The target was a putative crossover junction endodeoxyribonuclease from Prokaryotic dsDNA virus sp.

Target sequence: MSKVLRIDCPVVVLIPRKTKEPKKFRVNLNYTNNAHYLEYNKAKKLFKDMVEQILKDTGQDHIKFTKPVDVTAKLYKQSRRRSDKHNFIAANTKFLYDALTELGVLIDDNDDYVKMEVLHETEVDKDNPRVSYVFTERDEV

Starting minibinder sequence: QPEHFTEKALRDFFRIAAEEMSDSQAVLQLRVFAKDYNLSDAARALLAELQREHGFSESLVRLFENQ

This is the structural model for those sequences.
């Protein structure tokens, strides 16, 4: 039986501030390319901590891929406003791959371990914007 | 050094989260950063009210008890 990991990831990370409203860190290339280094690193850490907690909450914290994986990703947008889905998915996927590698779920995120990547057609879900992923371990290398 | 999460900060968090994400995602993000913060007494009372309003099964206040 091939191992499968399913995870829904946030598209906005709220960075708390002591006396001001939280800062919205949007996980897309337009935002991340312009973010201050310290803010970027804080958002990545919070994102990784969220991934870890999601895996625990969904009973997937024991999954460790020892073979290459195929990945599908689907963006659920908050509105029908035109947007470059690649900017959202590329940034989100990089945060997720870094998190899963650091958590030991993936051996590495290079071409040897992440093989096929498929982007589904986008959908609108106003109340629950997210990127939904499925990681499927290959039976053979 | 520990920081205290004020009532205003908590109100602002949930106000912004309601515009950007689902309630379950908002609670997830709160759980994650609760590790770095303590609650003021006013914020603790507010969090208990928000627990009831949103119908969350898990006590939100308990998220901060394991700091």
């Amino acid at each position: 039986m091939s191992k499968v990991l399913r995870i829904d990831c946030p598209v906005v990370v709220l960075i708390p501030r002591k006396t001001k409203e939280p800062k919205k860190f949007r996980v897309n290339l337009n935002y991340t390319n312009n973010a201050h280094y310290l803010e970027y690193n804080k958002a990545k850490k919070l994102f990784k901590d969220m991934v870890e907690q999601i895996l625990k909450d969904t009973g997937q914290d024991h999954i460790k891929f020892t073979k290459p994986v195929d990945v599908t990703a689907k963006l659920y947008k908050q509105s029908r406003r035109r947007s470059d889905k690649h900017n959202f998915i590329a940034a989100n996927t990089k945060f997720l791959y870094d998190a899963l590698t650091e958590l030991g779920v993936l051996i590495d995120d290079n071409d040897d371990y992440v093989k096929m990547e498929v982007l589904h057609e986008t959908e609108v879900d106003k109340d629950n914007p997210r990127v939904s992923y499925v990681f499927t371990e290959r039976d053979e290398v | 050094q520990p920081e205290h999460f004020t009532e205003k900060a908590l109100r602002d968090f949930f106000r912004i989260a309601a515009e950007e994400m689902s309630d379950s995602q908002a609670v997830l993000q709160l759980r994650v950063f609760a590790k770095d913060y303590n609650l003021s007494d006013a914020a603790r009372a507010l969090l208990a009210e928000l627990q009831r309003e949103h119908g969350f099964s898990e006590s939100l206040v308990r998220l901060f008890e394991n700091q």

All structures and binding outcomes described here were computed rather than measured.

## Step 1: F33H

With F33H in the binder's second helix, predicted binding was about the same as for the starting design. The phenylalanine had rested against target P16. Histidine kept that contact, reached target L46 and hydrogen-bonded to the backbone of target L14. One flat ring apparently could stand in for another, but the edit was not kept.

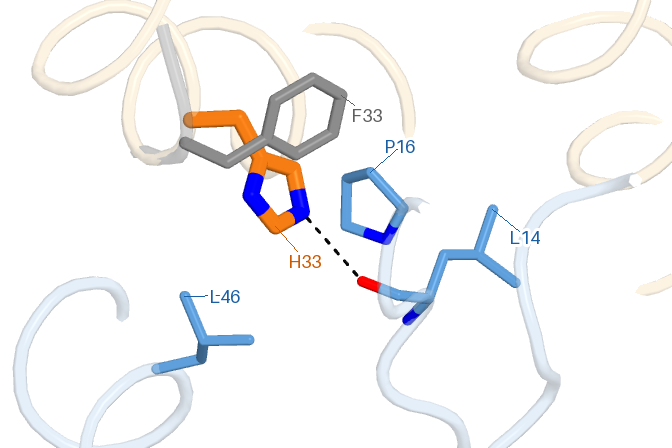
F33H beside target L14, P16 and L46, with the old side chain in gray, the new one in orange and target residues in blue. In every panel, a dashed line is a polar contact in that particular model; the description keeps to bonds found in a majority of the models.

## Step 2: A17D

The binder's first helix was changed by A17D, and modelled binding was severely impaired. Alanine had only grazed target L14. Aspartate gained a backbone hydrogen bond with target K24, but binder I16 and E20 stopped packing against that lysine, and binder S22 lost its backbone bond to target D127. The larger, charged group probably disturbed its neighbours' fit.

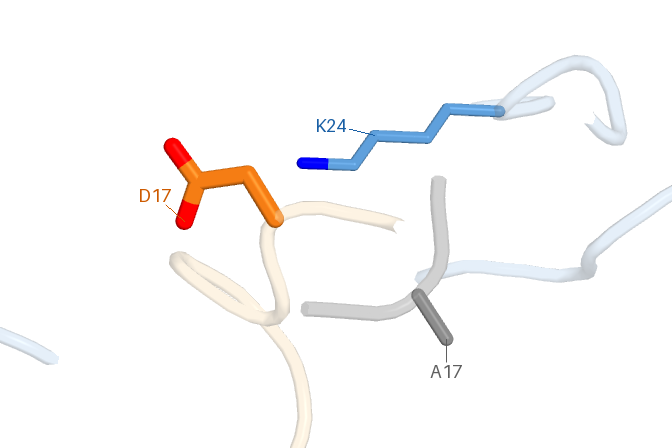
A17D and target K24, with the old binder superimposed on the new pose.

## Step 3: E20P

The E20P substitution in the first helix greatly reduced predicted affinity. Glutamate had lain along target K24 and formed salt bridges with K24 and R26, whereas proline touched target V12 instead. Losing the charge pairing probably hurt, and proline may also have strained the helix.

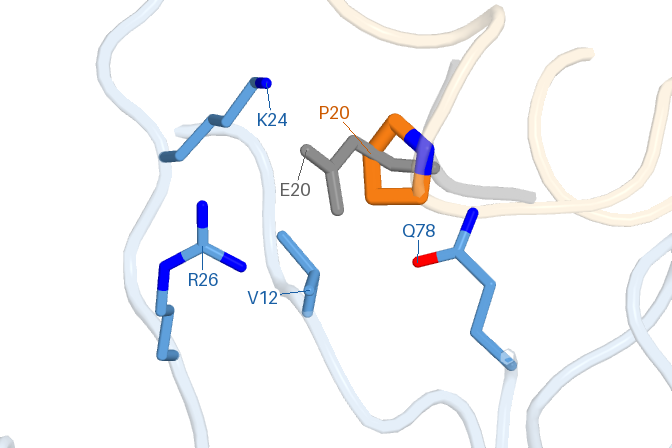
E20P with target V12, K24, R26 and Q78.

## Step 4: F13E

F13E, in the first helix, was predicted to disfavor complex formation. The ring had nestled against target L14 and P22, which glutamate scarcely reached. The binder shifted, and its D12 lost contact with target E21. A carboxylate seemed poorly suited to this nonpolar patch.

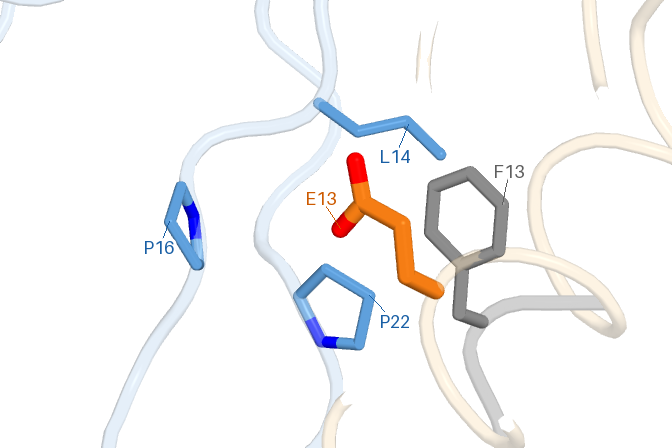
F13E with target L14, P16 and P22.

## Step 5: Q29E

With Q29E in the second helix, computed binding was far weaker than for the current lead. Glutamine had hydrogen-bonded to the backbone of target V12 and L14 and leaned on target M50. The variant could not be placed reliably, so its contacts were unknown. Glutamate lacks glutamine's side-chain hydrogen-bond donor, and burying its charge against the target backbone would plausibly be costly.

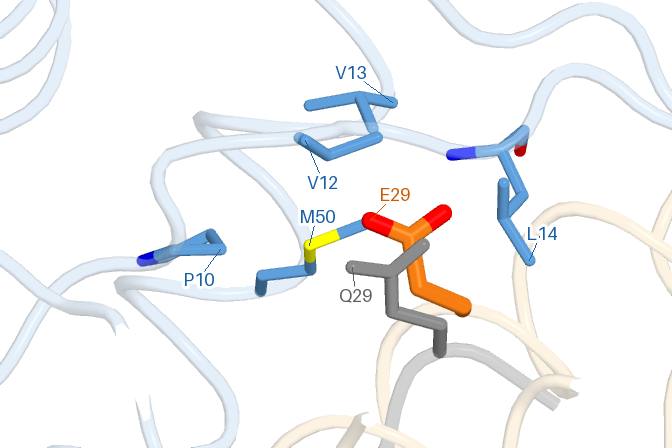
Q29E, with the variant superimposed on the earlier pose, beside target P10, V12, V13, L14 and M50.

## Step 6: T6S

The binder's N-terminal loop was changed by T6S, with no net effect on predicted binding. Threonine had made no stable target contact, while serine hydrogen-bonded to the backbone of target K18 through both its backbone and its side chain. Such bonds may merely have replaced bonds to water. The starting design remained the current lead.

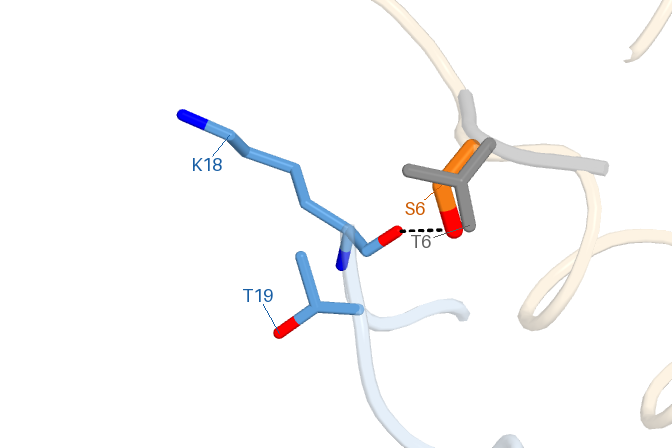
T6S with target K18 and T19.

## Step 7: I16V and D36S

Together, I16V and D36S were neutral with respect to modelled affinity. In the first helix, valine preserved isoleucine's contacts with target L14, E21, P22 and K24. In the second, neither residue at position 36 engaged the target consistently. Binder K35 gained a hydrogen bond to target Q53 but approached the like charge of target K56, effects that may have cancelled. Neither edit was kept at this step.

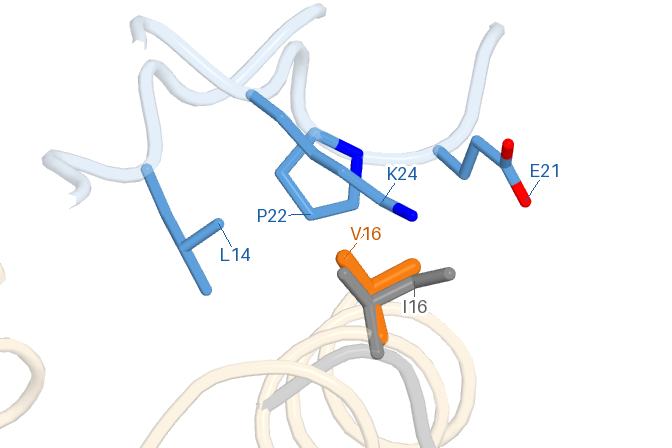
I16V with target L14, E21, P22 and K24.

## Step 8: F14A

F14A, in the first helix, was expected to favor complex formation, and the variant became the current lead. Neither side chain had a lasting target contact, so the effect was presumably indirect. Binder F5 now settled against target P16, R17 and K18, while binder E19 lost a backbone hydrogen bond to target Q78. Removing the bulky ring may have let the N-terminal loop lie closer to the target.

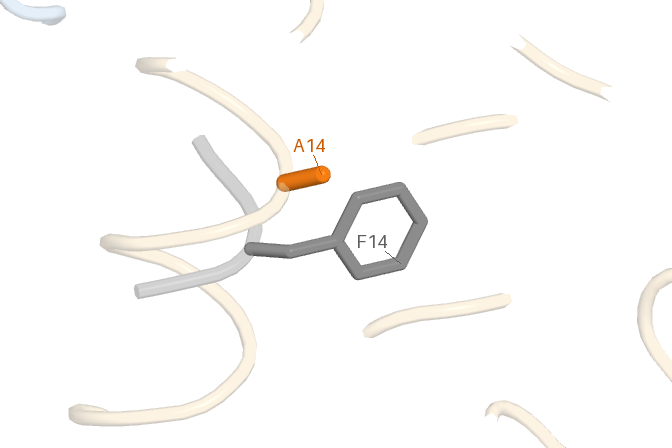
F14A, with no target residue close enough to be drawn.

## Step 9: F33L

With F33L in place, predicted binding was weaker than for the current lead. Leucine retained the contact with target P16 and added L46. However, binder F5 lost its hold on target R17 and K18, and binder E3 lost a salt bridge to K18. Since histidine had been tolerated here, a flat ring may have supported the interface better than a branched chain.

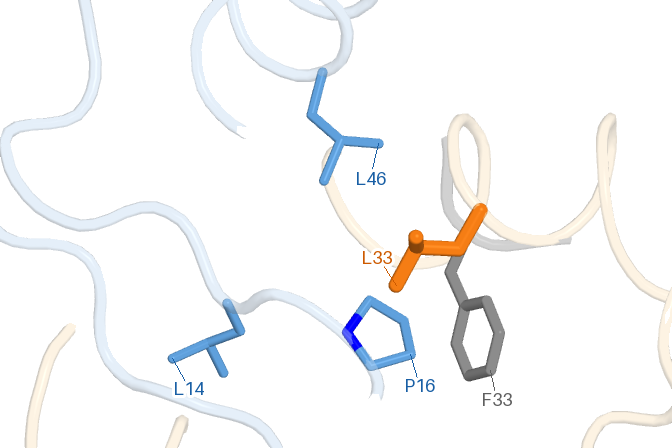
F33L with target L14, P16 and L46.

## Step 10: Y37E

The second helix was changed by Y37E, and computed binding was impaired. Tyrosine had lain against target P16, whereas glutamate formed a salt bridge with target K42. Binder E3 also lost its salt bridge to target K18, and binder D36 its contact with target D49. The new ion pair apparently did not repay these losses.

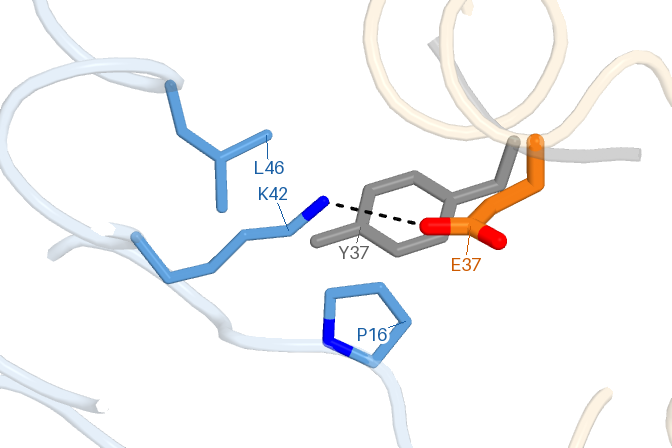
Y37E with target P16, K42 and L46.

## Step 11: F33A

The F33A substitution reduced predicted affinity. Alanine still touched target P16, but binder F13 no longer did, and binder F5 again let go of target R17 and K18. As with leucine, the losses spread beyond the edited site, suggesting that a ring at position 33 helped organize the binder around the target proline.

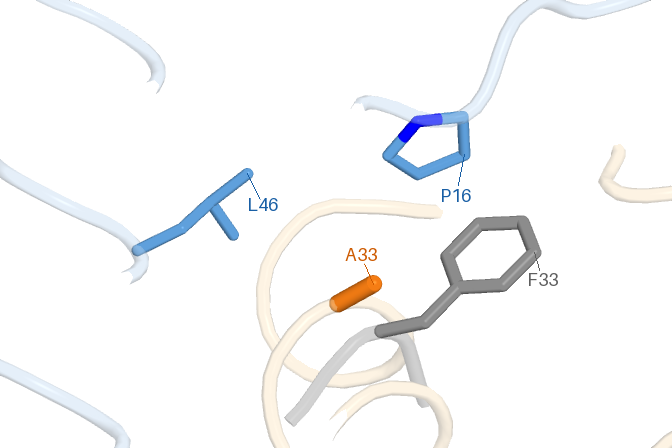
F33A with target P16 and L46.

## Step 12: Q29H

Q29H favored complex formation in the model and joined F14A in the current lead. Histidine preserved glutamine's hydrogen bonds to the backbone of target V12 and L14 and its contact with M50, while adding packing against V13 and L14. Salt bridges from binder E3 to target K18 and from binder E20 to target R26 were lost. Unlike glutamate, histidine can donate a hydrogen bond while uncharged, and its ring probably filled the site more closely than glutamine.

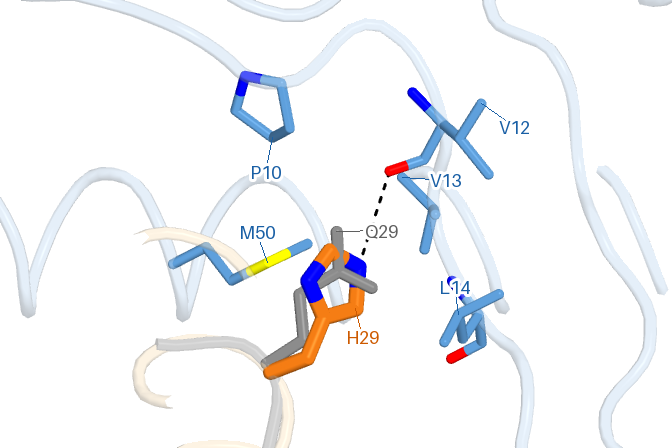
Q29H with target P10, V12, V13, L14 and M50.

## Step 13: F5I and Q25L

With F5I in the N-terminal loop and Q25L in the second helix, predicted binding was far weaker than for the current lead. Phenylalanine had covered target P16, R17 and K18, but isoleucine reached only P16. Binder T6 lost the hydrogen bonds to target K18 and the contact with T19 that it had by then acquired. Leucine at position 25 still met target P10 but gave up glutamine's hydrogen bond to the backbone of target P129. Either edit, or both, could have been responsible.

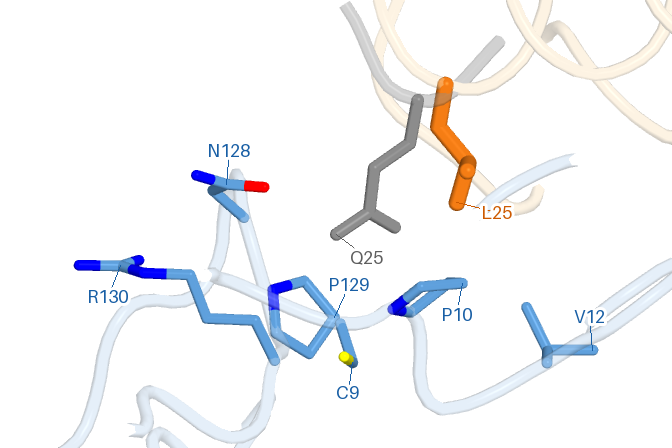
Q25L with target C9, P10, V12, N128, P129 and R130.

## Step 14: L28F and Q67M

The binder was changed by L28F and Q67M, with no net effect on modelled binding. Position 28, in the second helix, stayed against target Q53 and I54 and exchanged M50 for D57. The C-terminal residue lost a glancing contact with target Q53, and binder H29 lost its hydrogen bond to target V12. The pair seemed to rearrange contacts without benefit and was not kept.

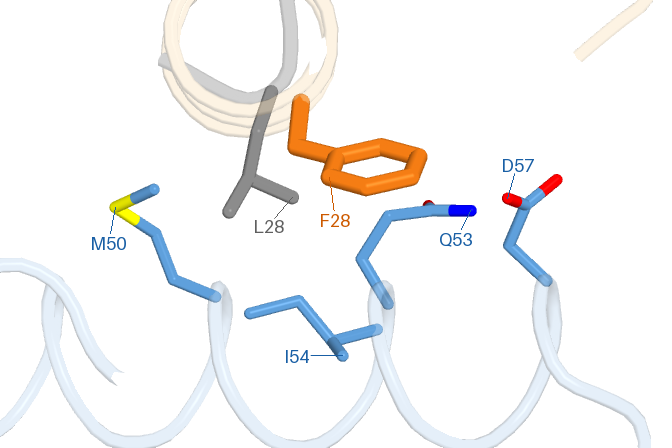
L28F with target M50, Q53, I54 and D57.

## Step 15: F5D

The F5D substitution sharply reduced computed affinity. Aspartate held none of the ring's contacts with target P16, R17 and K18, and binder T6 again came away from target K18 and T19. This single edit suggested that F5 anchored the loop. It also made F5I a plausible contributor in step 13, without clearing Q25L.

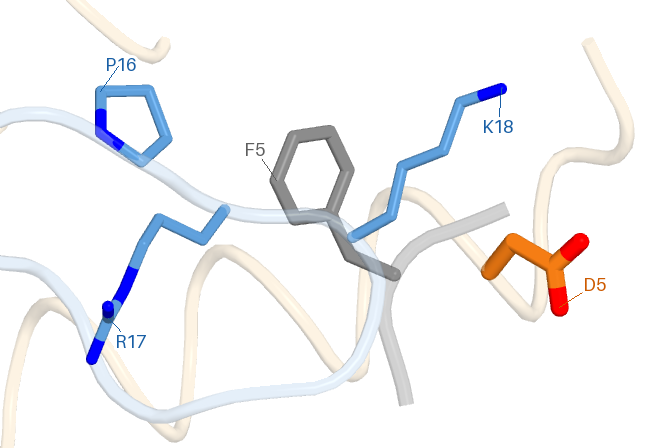
F5D with target P16, R17 and K18.

## Step 16: I16V and L30M

I16V and L30M together were predicted to favor complex formation, and both were kept. Valine stayed against target L14, P22 and K24 but no longer touched E21. Position 30, in the second helix, had no persistent target contact before or after. Binder A9 gained contact with target K18, binder E20 recovered its salt bridge to target R26, and a close approach of like charges between binder D12 and target E21 disappeared. A subtle reseating may explain the gain. I16V had appeared in a neutral pair on an earlier lead, but neither edit was tested alone, so neither could be credited.

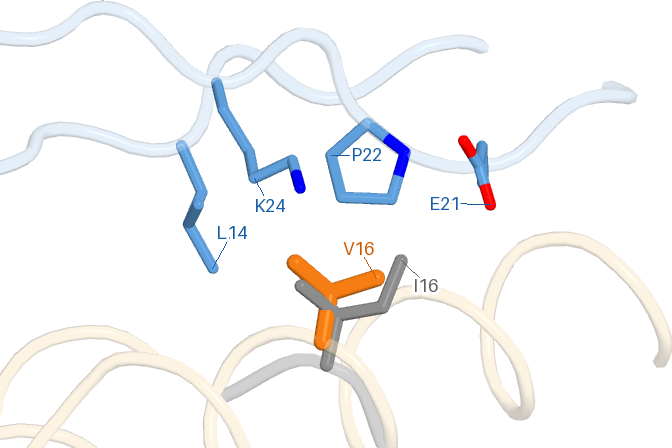
I16V with target L14, E21, P22 and K24.

## The resulting design

The best design carried F14A, I16V, Q29H and L30M. Its interface was modelled with confidence, and its predicted binding was far better than that of the start.

Final sequence: QPEHFTEKALRDFARVAAEEMSDSQAVLHMRVFAKDYNLSDAARALLAELQREHGFSESLVRLFENQ

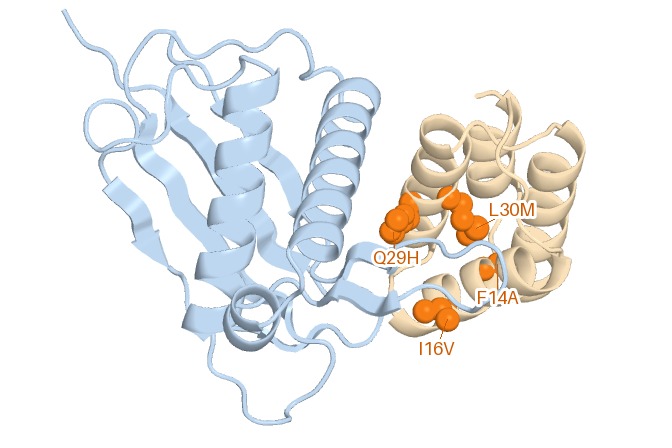
The whole final complex, with the target in pale blue, the binder in pale orange and side chains that differ from the start as orange spheres.

## What the target wanted from a binder

The predictions favored aromatic rings at binder positions 5, 13, 33 and 37, gathered around target P16, with histidine tolerated at 33. At binder position 29 they favored an uncharged hydrogen-bond donor facing the backbone of target V12 to L14, and histidine did best of those tried. Glutamate at binder position 20 suited target K24 and R26. Nonpolar binder residues completed the modelled interface, with position 16 against target L14 and P22, and positions 28 and 32 against the target helix around M50. Away from the contact surface, alanine was preferred to phenylalanine at binder position 14.

The predictions disfavored acidic residues at binder positions 5, 13, 17, 29 and 37, proline at 20, leucine or alanine at 33, and the combination of F5I with Q25L. A new hydrogen bond or salt bridge generally did not compensate for disturbing the packing along target L14 to K24.